# A nanobody against a RelE/StbE family toxin

## The starting interface

The starting design is a nanobody whose three binding loops, CDR1 to CDR3, lie against a largely helical face of a type II toxin-antitoxin mRNA interferase toxin (RelE/StbE family) from Nitrososphaerota. Every structure here is modeled, and every effect on binding is a prediction rather than a measurement.

Target sequence: MEKYRIQVARRFEKDFRTLDWEMKRRADSIIRRLEAEPFIGKPLRGELKGKRSLRIGNYRIIYVIDEKNRIITLLTIRPRRTAYR

Starting nanobody: QVQLQESGGGLVQAGGSLRLSCAASGNIFSNTLMGWYRQAPGKEREFVAGILLTITFYADSVKGRFTISRDNAKNTVYLQMNSLKPEDTAVYYCAASKDADDSDYWGQGTQVTVSS

Folding the sequences together gives this model.
């Protein structure tokens, strides 16, 4: 199966720039994995239904898959558990 | 194995411009985190600029003057350096990230000298 093409949303770019170097390297590693394994992230529910989440340390990447066009869009990087604060 | 080859260094007057190239060979993915570092004599190597996919980011000292870009078809990363200052004088190194637990790949460096 052909690899998926990665696109990045503007919010993701802003979030990525704020990561320290080690987290940038980890994100890079995970993004490379997503090209071959688009579905490894946890499916989300509720208002985020249709999106997926992938953990990287104390952060998570939120992304969506367009299977028809084989495109993954990286939406945002969020700290884990900051939704309650 | 991955090899990185820098080119484009040289002597330029302050206020001038140079464009560095870093050609990669081997198994470099188009989404590999790549960047430029520099080291002046007697100083530690410092980060200059990086690129991942379409995302670019810079050290504060070069923001607005330097631009990193990538040509995936040529497997090459560029550093456009404008408004050069004598303090930009250094050996510039290209780097490409491996997996998070491995050492990065590094080029041999290219000398940039900015005369006042």
């Amino acid at each position: 199966m052909e690899k998926y093409r990665i696109q990045v949303a503007r919010r993701f770019e802003k979030d990525f720039r704020t990561l320290d170097w080690e987290m940038k390297r980890r994100a890079d590693s995970i993004i490379r994995r997503l090209e071959a394994e688009p579905f490894i992230g946890k499916p989300l529910r509720g208002e985020l239904k249709g999106k997926r989440s992938l953990r990287i340390g104390n952060y998570r990447i939120i992304y969506v898959i367009d299977e028809k066009n084989r495109i993954i869009t990286l939406l945002t990087i969020r700290p884990r558990r900051t939704a309650y604060r | 194995q991955v090899q990185l080859q820098e080119s484009g260094g040289g002597l330029v007057q302050a206020g001038g411009s140079l464009r560095l190239s870093c050609a990669a060979s081997g198994n470099i993915f188009s989404n590999t985190l790549m960047g430029w570092y520099r080291q002046a004599p007697g100083k530690e190597r410092e980060f200059v600029a990086g690129i991942l996919l379409t995302i670019t980011f810079y050290a504060d000292s070069v923001k607005g003057r330097f631009t990193i870009s990538r040509d995936n078809a040529k497997n090459t990363v560029y550093l456009q350096m404008n408004s050069l200052k004598p303090e930009d004088t250094a050996v510039y190194y290209c780097a490409a990230s491996k997996d998070a637990d491995d050492s990065d790949y590094w080029g041999q460096g290219t000398q940039v000298t900015v005369s006042s």

Residues are numbered sequentially along each chain, not by an antibody scheme. CDR1 meets target Trp21, Asp28 and Arg32; CDR2 covers target Phe12, Phe16 and Arg17; CDR3 forms salt bridges with target Arg25 and Arg32. Each design changes the incumbent, the best binder so far, and is compared with it.

## CDR1 and CDR2 against the helices

The first design changes Leu33 to Gln and Leu52 to Ile. Leu33 rests on target Trp21, Lys24, Arg25 and Asp28, and Leu52 on target Phe16 and Asp28. Predicted binding is far weaker than the incumbent's, and no reliable pose emerges. Either the polar amide or the altered branching could disturb the packing.

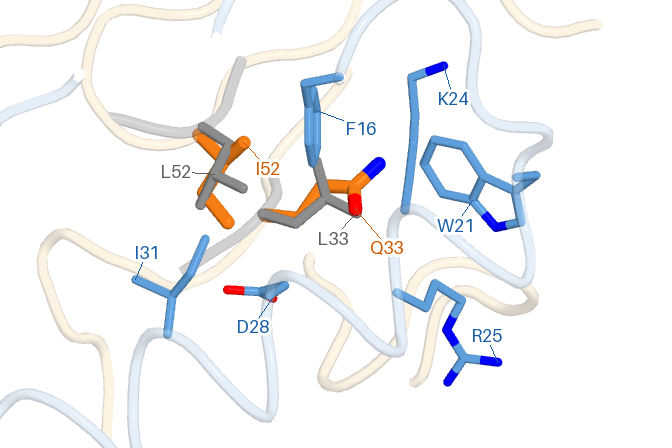
Leu33 to Gln and Leu52 to Ile, overlaid on the earlier pose near target Phe16, Trp21 and Asp28, with old side chains gray, new ones orange and target residues blue. Only one of the repeated predictions is pictured each time, with dashes for its possible hydrogen bonds; only those that persist from model to model count as bonds in the text.

Next come Phe29 to Tyr and Ile55 to Arg. Phe29 grazes target Lys3, while Ile55 sits against target Phe12, Glu13, Phe16 and Arg17. Modeled affinity falls sharply, leaving the pose uncertain. A charge beside two aromatic rings is the likelier cause, though the changes are not separated.

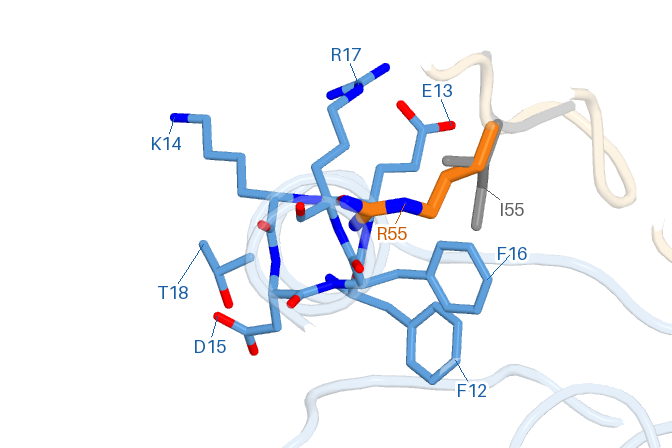
Ile55 to Arg, overlaid on the earlier pose near target Phe12, Phe16 and Arg17.

Thr56 to Asp is paired with Phe57 to Val. The Thr56 backbone hydrogen-bonds to target Arg17, and Phe57 lies against target Phe16, Trp21 and Lys24. With these changes, binding is expected to weaken greatly. No dependable pose remains, perhaps because valine cannot fill the ring's space.

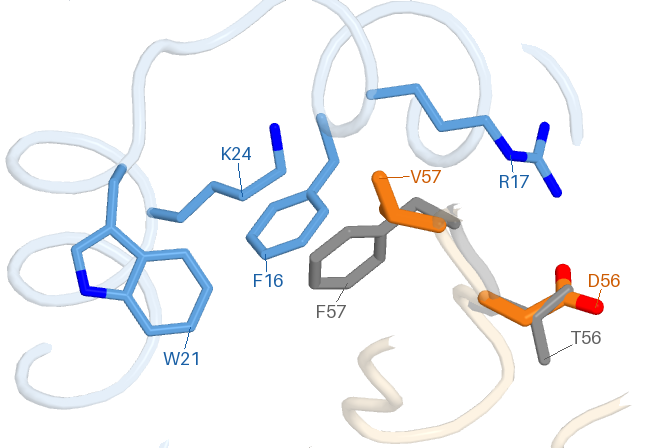
Thr56 to Asp and Phe57 to Val, overlaid on the earlier pose near target Phe16, Arg17, Trp21 and Lys24.

## CDR3 and target Arg25

The next design changes Ser97 to Tyr and Asp99 to Ser. Ser97 brushes target Arg25 and Asp28; Asp99 makes a backbone hydrogen bond to target Arg25 and a salt bridge with target Arg32. Predicted binding is stronger, and this becomes the incumbent. Tyr97 reaches target Trp21 and binder Leu53 meets target Ile31, while Ser99 only skims target Arg25. Added nonpolar packing may outweigh the lost salt bridge and hydrogen bonds, but neither change can be credited alone.

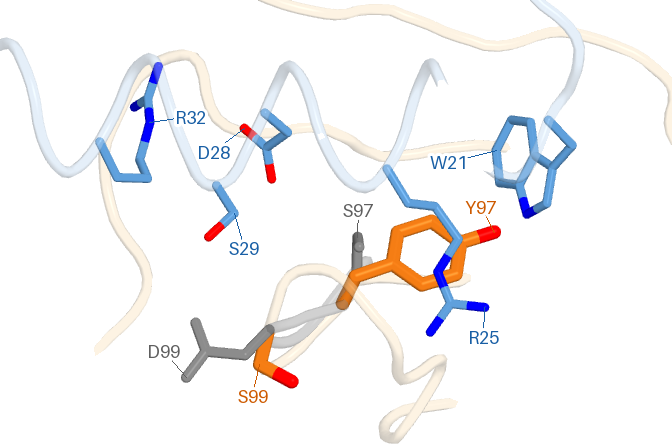
Ser97 to Tyr and Asp99 to Ser near target Trp21, Arg25 and Arg32.

Ser99 to Arg and Asp102 to Arg replace residues that now lightly touch target Arg25. Computed affinity holds steady, so the incumbent stays. Arg99 leans on target Ser29, Arg102 finds no lasting partner, and Tyr97 leaves target Trp21. These long side chains probably keep their charges in solvent.

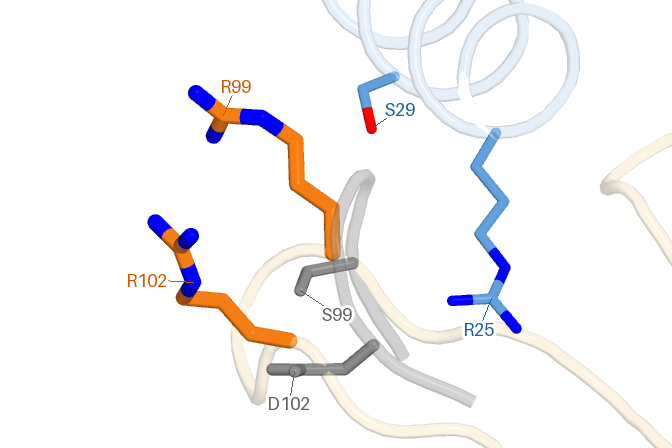
Ser99 to Arg and Asp102 to Arg near target Arg25 and Ser29.

## Around binder Leu33 and Ile55

Ser30 to Asn accompanies Ile55 to Val. The Ser30 backbone hydrogen-bonds to target Arg32, and Ile55 now also reaches target Val8. Binding is predicted to weaken severely, with no convincing pose. Valine is just one carbon shorter, suggesting an exacting fit, although Asn30 may contribute.

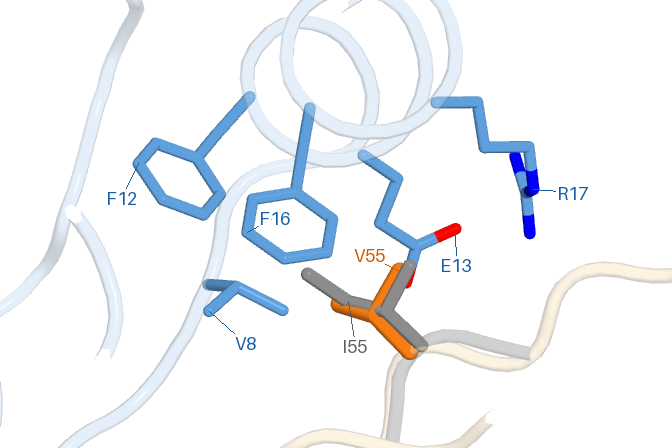
Ile55 to Val near target Val8, Phe12 and Phe16.

Leu33 to Phe alone replaces the residue touching target Trp21, Arg25 and Asp28. Predicted binding is far below the incumbent's, and the pose becomes unreliable. Both side chains are hydrophobic, so the site probably selects for shape as well.

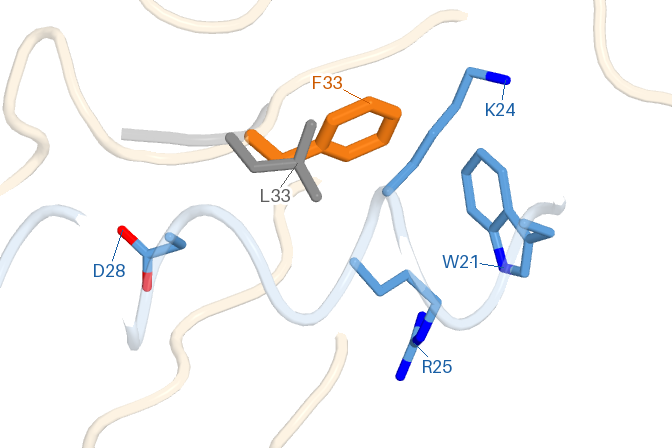
Leu33 to Phe near target Trp21, Arg25 and Asp28.

Thr32 to Ala shortens a residue in slight contact with target Asp28 and Arg32. Modeled affinity rises, giving a new incumbent. Alanine keeps the same faint contacts, which therefore do not explain the gain; the loop may simply settle more easily.

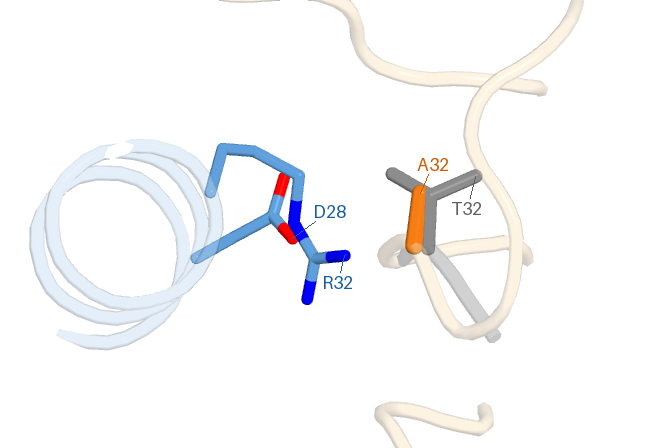
Thr32 to Ala near target Asp28 and Arg32.

Ser30 to Tyr and Leu33 to Tyr put rings at the backbone link to target Arg32 and at the contact with target Trp21, Arg25 and Asp28. Binding is expected to weaken markedly, and no pose is trustworthy. As with phenylalanine, a ring at 33 may fit poorly.

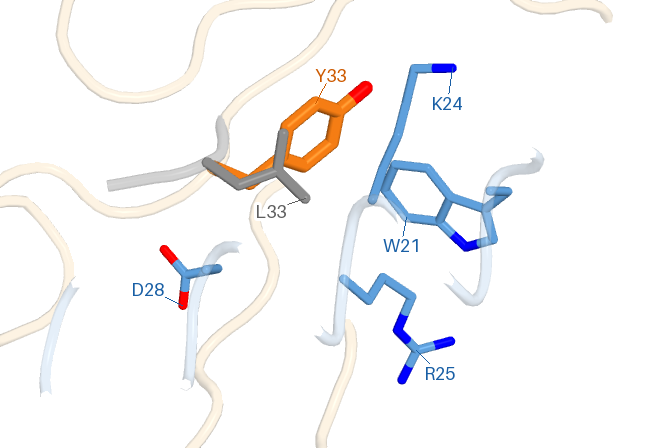
Leu33 to Tyr near target Trp21, Arg25 and Asp28.

Phe29 to Trp is combined with Ile55 to Glu. Phe29 now rests on target Arg32, and Ile55 remains against target Val8, Phe12 and Phe16. Predicted binding is much weaker, again without a reliable pose. Burying a carboxylate is plausibly costly, but the bulkier Trp29 could share responsibility.

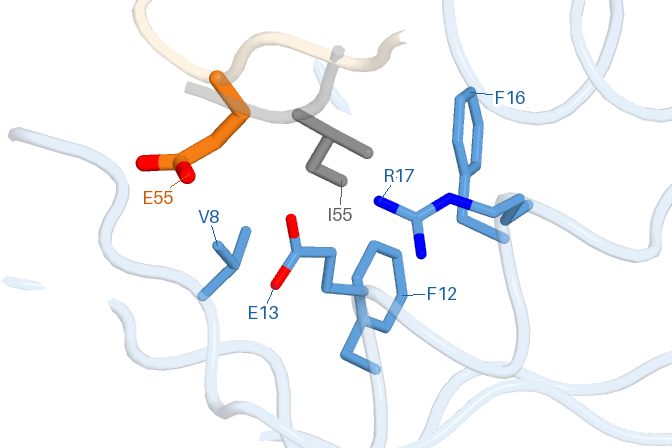
Ile55 to Glu near target Val8, Phe12 and Phe16.

## CDR2 and its CDR1 neighbors

Leu52 to Phe enlarges the side chain on target Phe16 and Asp28. Computed affinity falls. The ring adds a contact with target Ile31, but binder Leu53 loses that residue, Ile55 loses target Val8, and Ser30 loses its bond to target Arg32. The extra bulk seems to displace its neighbors.

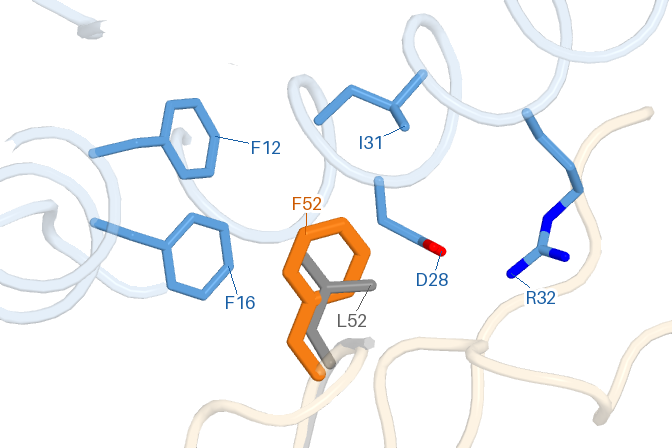
Leu52 to Phe near target Phe16, Asp28 and Ile31.

Ser30 to Ala removes the hydroxyl from a residue whose backbone bonds to target Arg32. Binding should persist about unchanged in the model, and the incumbent stays. The bond survives, as it needs no side-chain atom.

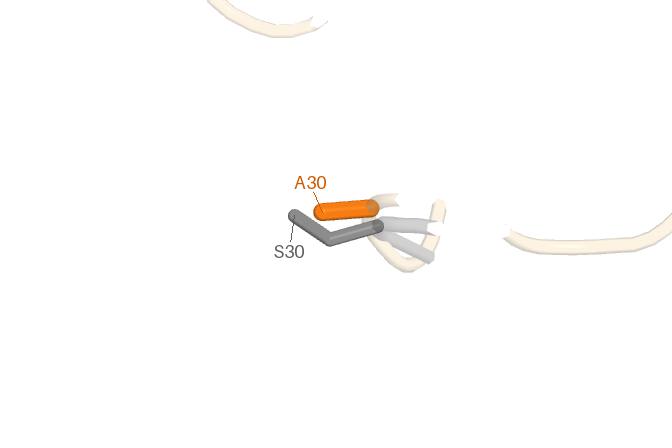
Ser30 to Ala, with no target residue close enough to draw.

Thr56 to Ile alters the residue whose backbone holds target Arg17. Predicted binding is level with the incumbent, which is retained. The bond remains, Leu33 and Phe57 add contacts with target Lys24 and Arg17 respectively, and Tyr97 shifts from target Trp21 to Asp28. Here too the backbone appears to do the work.

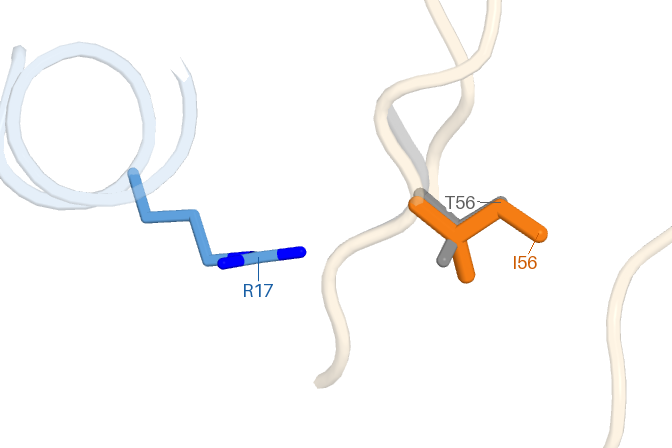
Thr56 to Ile beside target Arg17.

Ser30 to Thr adds a methyl group at the backbone link to target Arg32. Modeled affinity holds steady, and the change is not kept. The bond persists, suggesting that various small residues serve here.

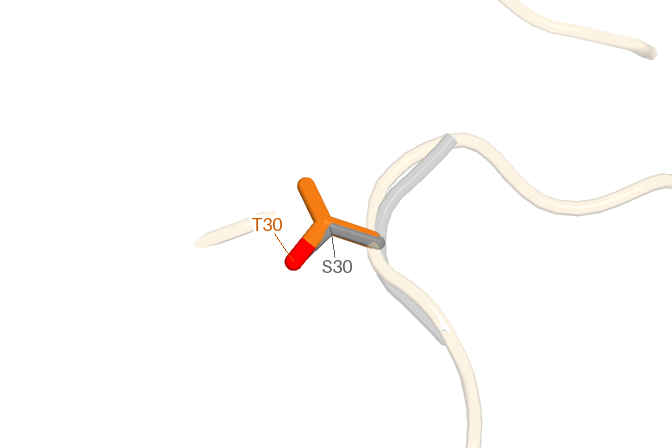
Ser30 to Thr, with no target residue close enough to draw.

Met34 to Ala is paired with Leu52 to Phe. Met34 has no stable target contact, and Leu52 lies on target Phe16 and Asp28. Binding is expected to strengthen, and this becomes the incumbent. Phe52 again takes over target Ile31 from Leu53, but Ser30 and Ile55 keep their contacts. Ala34 grazes target Trp21, and Leu33, Phe57 and Tyr97 shift as they do with Ile56. Since Phe52 alone is unfavorable, trimming Met34 may let the loops accommodate the ring; Ala34 is untested alone and could also help independently.

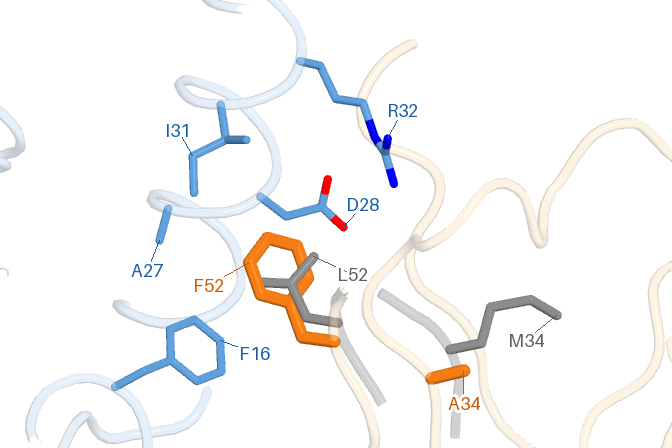
Met34 to Ala and Leu52 to Phe near target Phe16, Asp28 and Ile31.

## The CDR3 loop

Asp101 to Thr removes a charge from a residue without lasting target contact. Predicted binding is far weaker than the incumbent's. Thr101 is equally detached, but Tyr97 loses a hydrogen bond to target Ser29, and Ser99 loses its packing there. Aspartate may support the loop's shape or complement the positive target surface.

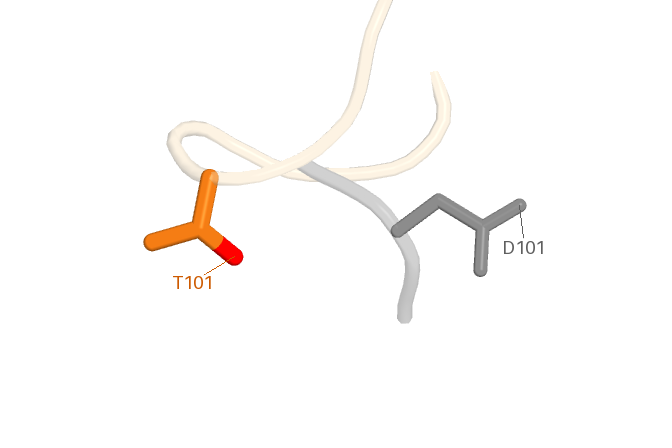
Asp101 to Thr, with the old binder overlaid on the new pose and no target residue close enough to draw.

## What the target wants

The best design carries Thr32 to Ala, Met34 to Ala, Leu52 to Phe, Ser97 to Tyr and Asp99 to Ser. It has a confidently modeled interface and is predicted to bind far better than the start.

Final nanobody: QVQLQESGGGLVQAGGSLRLSCAASGNIFSNALAGWYRQAPGKEREFVAGIFLTITFYADSVKGRFTISRDNAKNTVYLQMNSLKPEDTAVYYCAAYKSADDSDYWGQGTQVTVSS

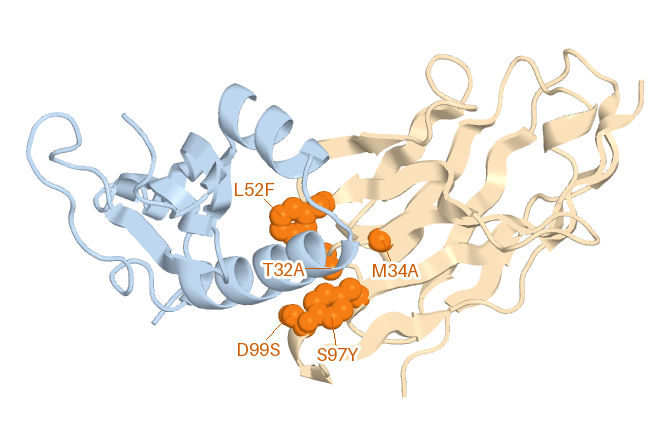
The final complex, with the target pale blue, the binder pale orange and changed side chains as orange spheres.

The predictions favor closely fitted hydrophobic side chains: Leu33 against target Trp21, Ile55 against target Val8, Phe12 and Phe16, and Phe57 against target Phe16 and Trp21. The evidence is cleanest for Leu33, since 55 and 57 change only alongside other positions. Phe52 is favored only in company with Ala34.

Around this core, the predictions favor alanine at 32 and Tyr97 with Ser99 near target Ser29. Binder positions 30 and 56 grip target Arg32 and Arg17 through the backbone, so 30 accepts serine, alanine or threonine, and 56 threonine or isoleucine. Asp102 and Asp104 pair with target Arg25, although Asp102 appears replaceable in an earlier design.

The models argue against rings or a polar amide at 33, charge or shortening at 55, and a small residue at 57. They also favor keeping Asp101, which matters despite making no steady contact with the target.